# Editing a nanobody against ribosomal protein uL23

This site on large ribosomal subunit protein uL23 from Bacillus cereus posed a mixed chemical problem: nonpolar side chains that favor burial lay beside charged groups that need water or a partner. The effects on binding described here are plausible, but structures and outcomes alike were computed, not measured.

Target: MRDPRDIIKRPVITERSMEMMAEKKYTFDVDVKSNKTEVKDALEAIFGVKVEKVNIMNYKPKAKRVGRHAGFTSRRRKAIVKLTADSKEIEIFQGV

Starting nanobody: EVQLVESGGGLVQAGGSLRLSCAASGSISGVDSMGWYRQAPGKQRVVVASIRDDGYIDYSNSVKGRFTISRDNAKNTVYLQMNSLKPEDTAVYYCWLLDGGWKPYWGQGTQVTVSS

Numbering runs sequentially along each chain, not by an antibody scheme. Edits were always to the binder, and each variant was built on and compared with the baseline, the best design so far.

## R to E at position 52, G to D at position 100, W to F at position 102

In CDR2, R52 formed a salt bridge with target D29 while lying against the like-charged R10. In CDR3, G100 grazed target R5, and W102 contacted target R5, I8, K9, R10, P11, I46 and F47. The combination was predicted to be harmful. No reliable pose emerged to show which edit mattered.

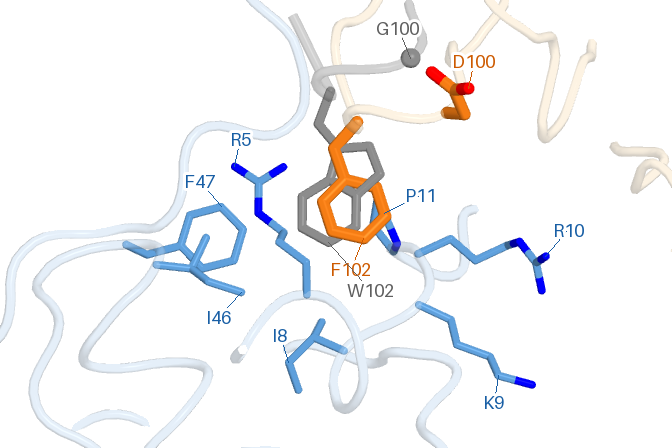
Edits at positions 102 (W to F) and 100 (G to D) near target R5, R10 and F47, with old side chains gray, new ones orange and target residues blue. The close-ups each come from a single predicted structure, whose polar contacts are dashed; only those that persist from model to model count as bonds in the text.

## R to D at position 52, W to V at position 96

R52 paired with target D29, and CDR3's W96 rested on target I13. The modelled interaction got weaker. The pose was uncertain, though valine may have been too short to cover I13.

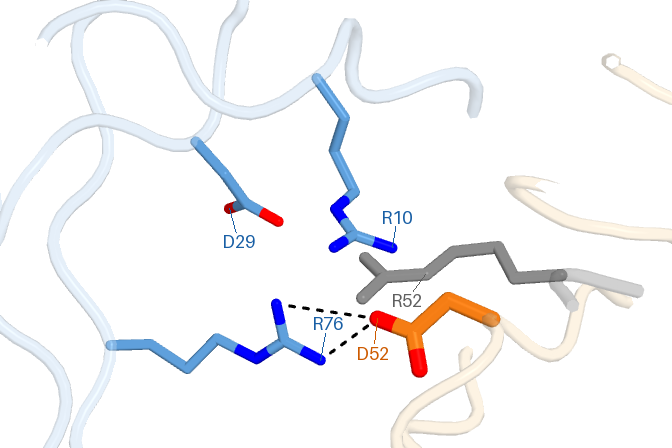
R to D at position 52, with target R10, D29 and R76.

## D to S at position 53, P to M at position 104

D53 in CDR2 formed a salt bridge with target R10, and P104 in CDR3 lay against target I92. These edits were predicted to be helpful and entered the baseline. S53 made no stable contact and binder D54 also lost its bridge to R10, but M104 reached target I13. Flexible nonpolar packing may have outweighed the exposed charge pairs.

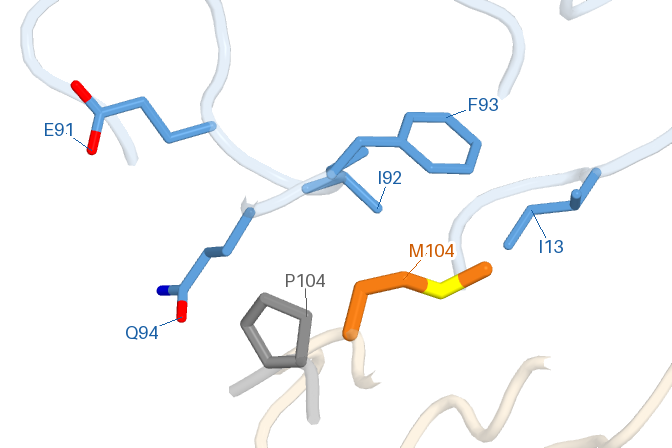
P to M at position 104, with target I13, I92 and F93.

## D to N at position 54, G to D at position 100

Neither D54 nor G100 now touched the target consistently. The modelled interaction got stronger, and both edits were carried forward. N54 only brushed target K64 and V66, and D100 had no steady partner, so the contacts did not explain the gain.

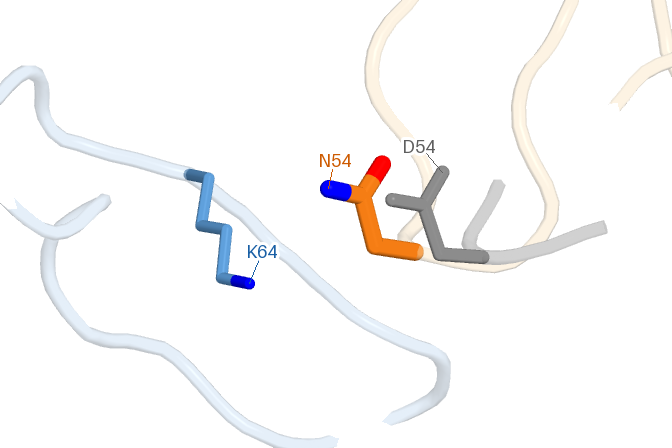
D to N at position 54, with target K64.

## R to D at position 52, G to P at position 101

R52 still bridged to target D29, while G101 had no lasting contact. Prediction marked this pair as harmful. D52 engaged nothing steadily and P101 merely grazed target R5, suggesting that the lost bridge went uncompensated.

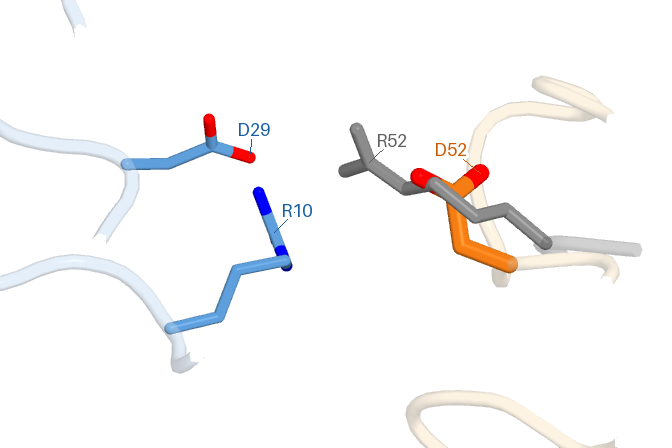
R to D at position 52, with target R10 and D29.

## D to G at position 58, M to L at position 104

CDR2's D58 sat against target T14, and M104 against target I13. The modelled interaction became much weaker. L104 kept I13 and added a backbone hydrogen bond to target I92, but G58 lost T14, and the binder framework lost contacts with target E15 and V96. Removing the side chain at 58 may have loosened that flank.

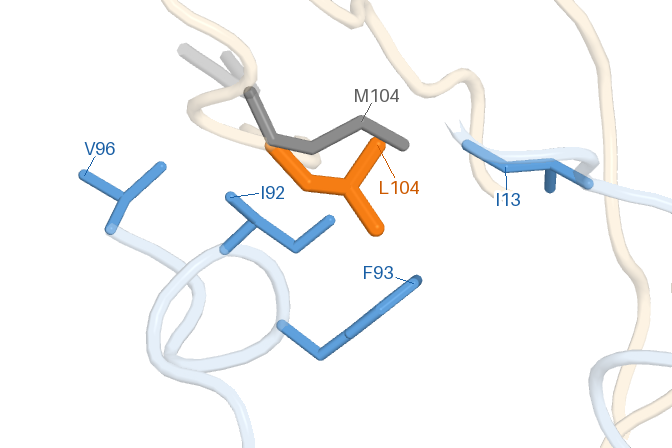
M to L at position 104, with target I13, I92, F93 and V96.

## G to W at position 55, D to H at position 58, W to V at position 102

G55 skimmed target R65, D58 touched target T14, and W102 spanned target I8 through P11, I46, F47 and I92. The set was predicted to be very harmful. No dependable pose resulted; valine probably could not fill the tryptophan's space, though the other edits may have contributed.

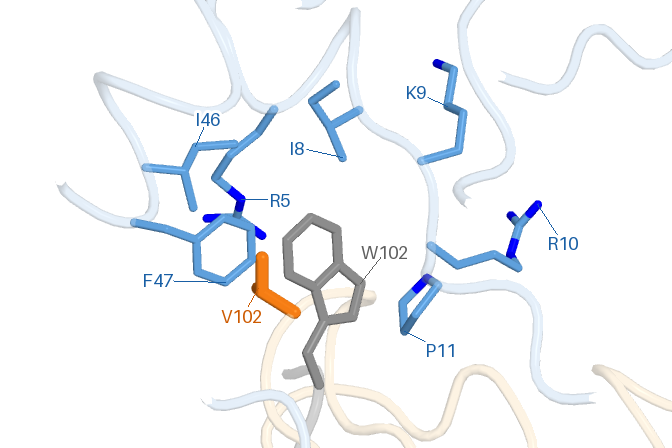
W to V at position 102, with target I8, P11, I46 and F47.

## D to S at position 32, R to L at position 52

CDR1's D32 formed a salt bridge with target R10, as R52 did with target D29. A weaker modelled interaction followed. S32 barely reached R10, and L52 lay against it without a charge. New hydrogen bonds to the backbone of target I13 and S74 apparently did not repay the lost bridges.

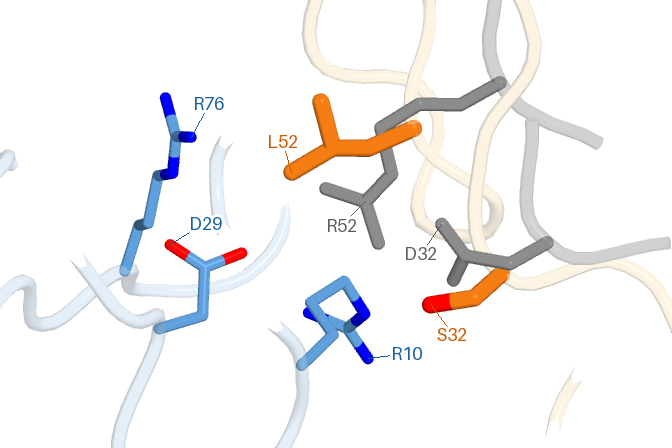
R to L at position 52 and D to S at position 32, with target R10 and D29.

## I to L at position 57, W to F at position 102

I57 had no regular target contact, whereas W102 covered the patch around target P11 and F47. The edits were predicted to be harmful. L57 stayed unengaged, and F102 held most of the patch but lost target I46, perhaps because its ring was smaller. Binder contacts with target I13, T14 and E15 also dropped away.

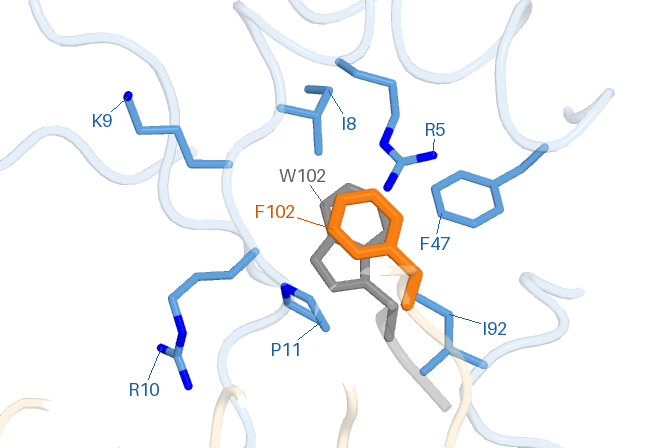
W to F at position 102, with target R10, P11, F47 and I92.

## S to L at position 33, L to V at position 98

S33 lightly touched target R10, and L98 lay on target P11 and I13. The modelled interaction weakened sharply. Without a trustworthy pose, crowding at 33 and lost reach at 98 remained conjectures.

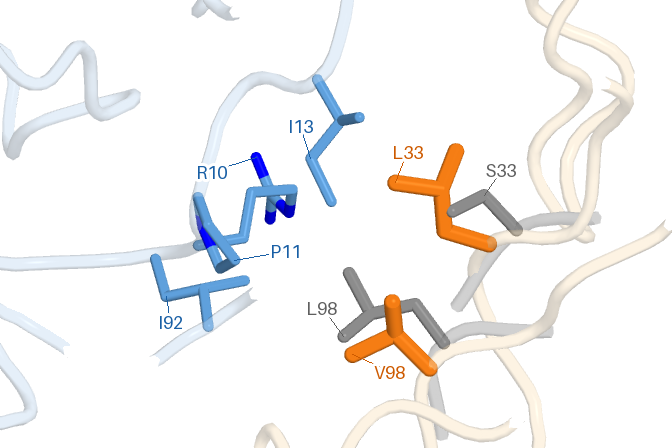
L to V at position 98 and S to L at position 33, with target R10, P11 and I13.

## R to E at position 52, S to N at position 53, M to P at position 104

R52 paired with target D29, S53 had no steady partner, and M104 contacted target I13. This combination was predicted to be harmless but no better, so the baseline stood. E52 bridged to target R10 and R76 despite nearby D29, and N53 hydrogen-bonded to R10, while P104 only grazed target I92. Polar gains may have balanced lost packing.

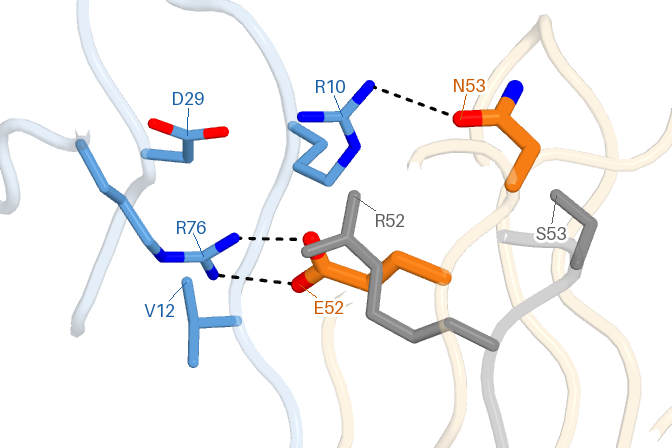
R to E at position 52 and S to N at position 53, with target R10, D29 and R76.

## D to L at position 58, W to L at position 102

D58 rested on target T14, and W102 on the patch around target F47. The modelled interaction got far weaker. The pose was unresolved, but leucine at 102 plausibly offered too little flat surface.

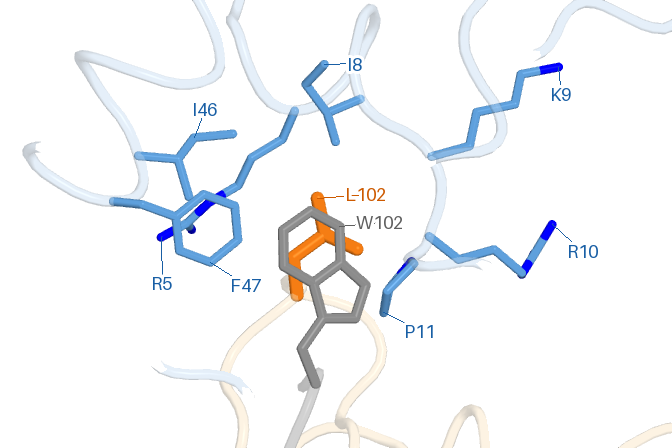
W to L at position 102, with target I8, P11, I46 and F47.

## S to R at position 33, D to Y at position 58

S33 brushed target R10, and D58 met target T14. These edits were predicted to be strongly harmful. No convincing pose formed; R33 may have repelled R10, or Y58 may have been too bulky.

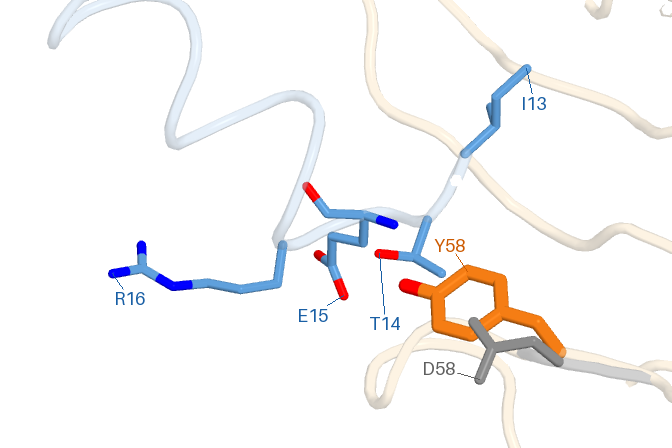
D to Y at position 58, overlaid on the earlier design's pose, with target T14 and E15.

## R to Y at position 52, N to E at position 54, D to F at position 58

R52 bridged to target D29, N54 skimmed target K64 and V66, and D58 touched target T14. Here the modelled interaction was far weaker. The pose was unreliable, although a ring at 58 again accompanied a large loss.

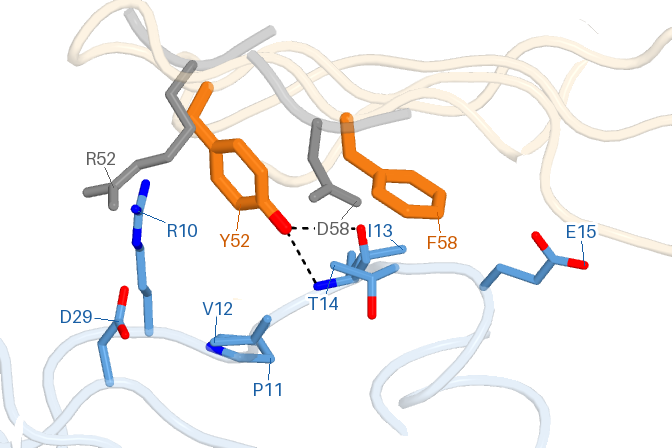
R to Y at position 52 and D to F at position 58, with target R10, T14 and D29.

## Y to E at position 56, D to T at position 58, W to Y at position 96

Y56 grazed target K62, D58 lay on target T14, and W96 on target I13. The modelled interaction got stronger, making this variant the baseline. E56 had no stable partner, T58 lightly touched I13 and T14, and Y96 kept I13. Binder V47, M104 and W106 gained target E15, F93 and V96 respectively, while some other contacts lapsed. Smaller side chains may have let the surfaces settle together, but no edit was isolated.

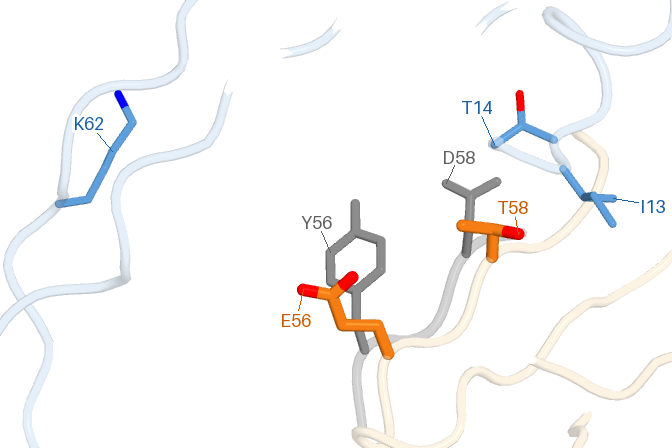
D to T at position 58 and Y to E at position 56, with target I13, T14 and K62.

## Y to F at position 96, W to F at position 102

Y96 contacted target I13, and W102 the patch around target F47. The pair was predicted to be very harmful. Both phenylalanines kept the old contacts, although binder M104 lost I13. The contacts hardly explained so large a loss; the missing hydroxyl or smaller ring may have mattered.

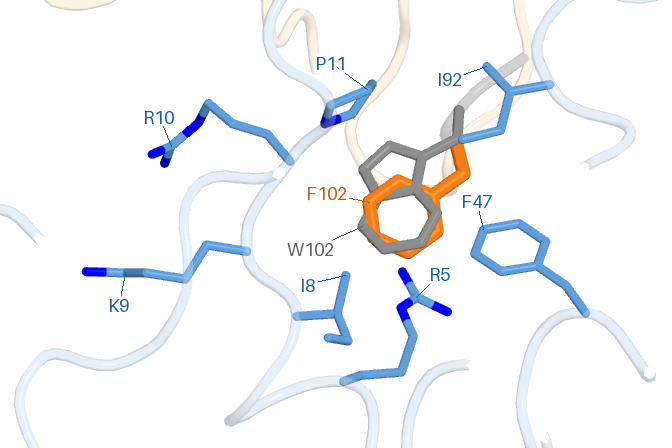
W to F at position 102, with target R10, P11, F47 and I92.

## The final design and what the target favors

The best design carried S53, N54, E56, T58, Y96, D100 and M104. It had a confidently modelled interface and was predicted to bind far better than the start.

Final nanobody: EVQLVESGGGLVQAGGSLRLSCAASGSISGVDSMGWYRQAPGKQRVVVASIRSNGEITYSNSVKGRFTISRDNAKNTVYLQMNSLKPEDTAVYYCYLLDDGWKMYWGQGTQVTVSS

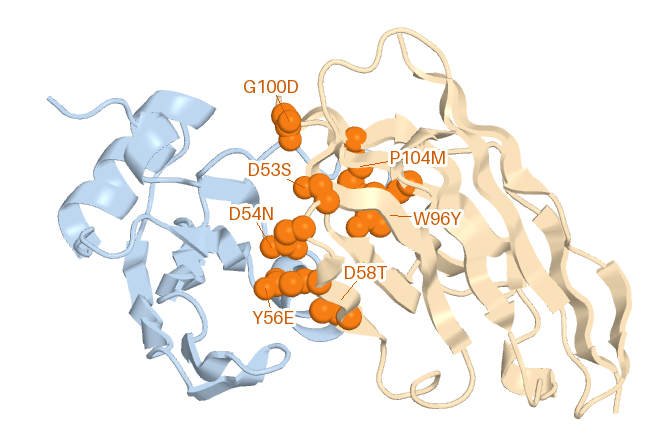
The final complex, with the target pale blue, the binder pale orange and side chains differing from the start as orange spheres.

The predictions favored a nonpolar CDR3 core: W102 across target I8, P11, I46, F47 and I92, L98 on target P11, and Y96 and flexible M104 on target I13. Binder D32 and R52 supplied opposite charges for target R10 and D29, although E52 with N53 and P104 was tolerated. Framework Y37, V47, S60, N61 and W106 supported this core around target I13 to E15, M18 and V96. Position 58 appeared to suit a compact polar side chain.

The predictions disfavored smaller residues at 102, valine at 96 or 98, bulk at 33, and glycine, leucine or rings at 58. Because edits always came in combination, these single-position preferences remained inferences.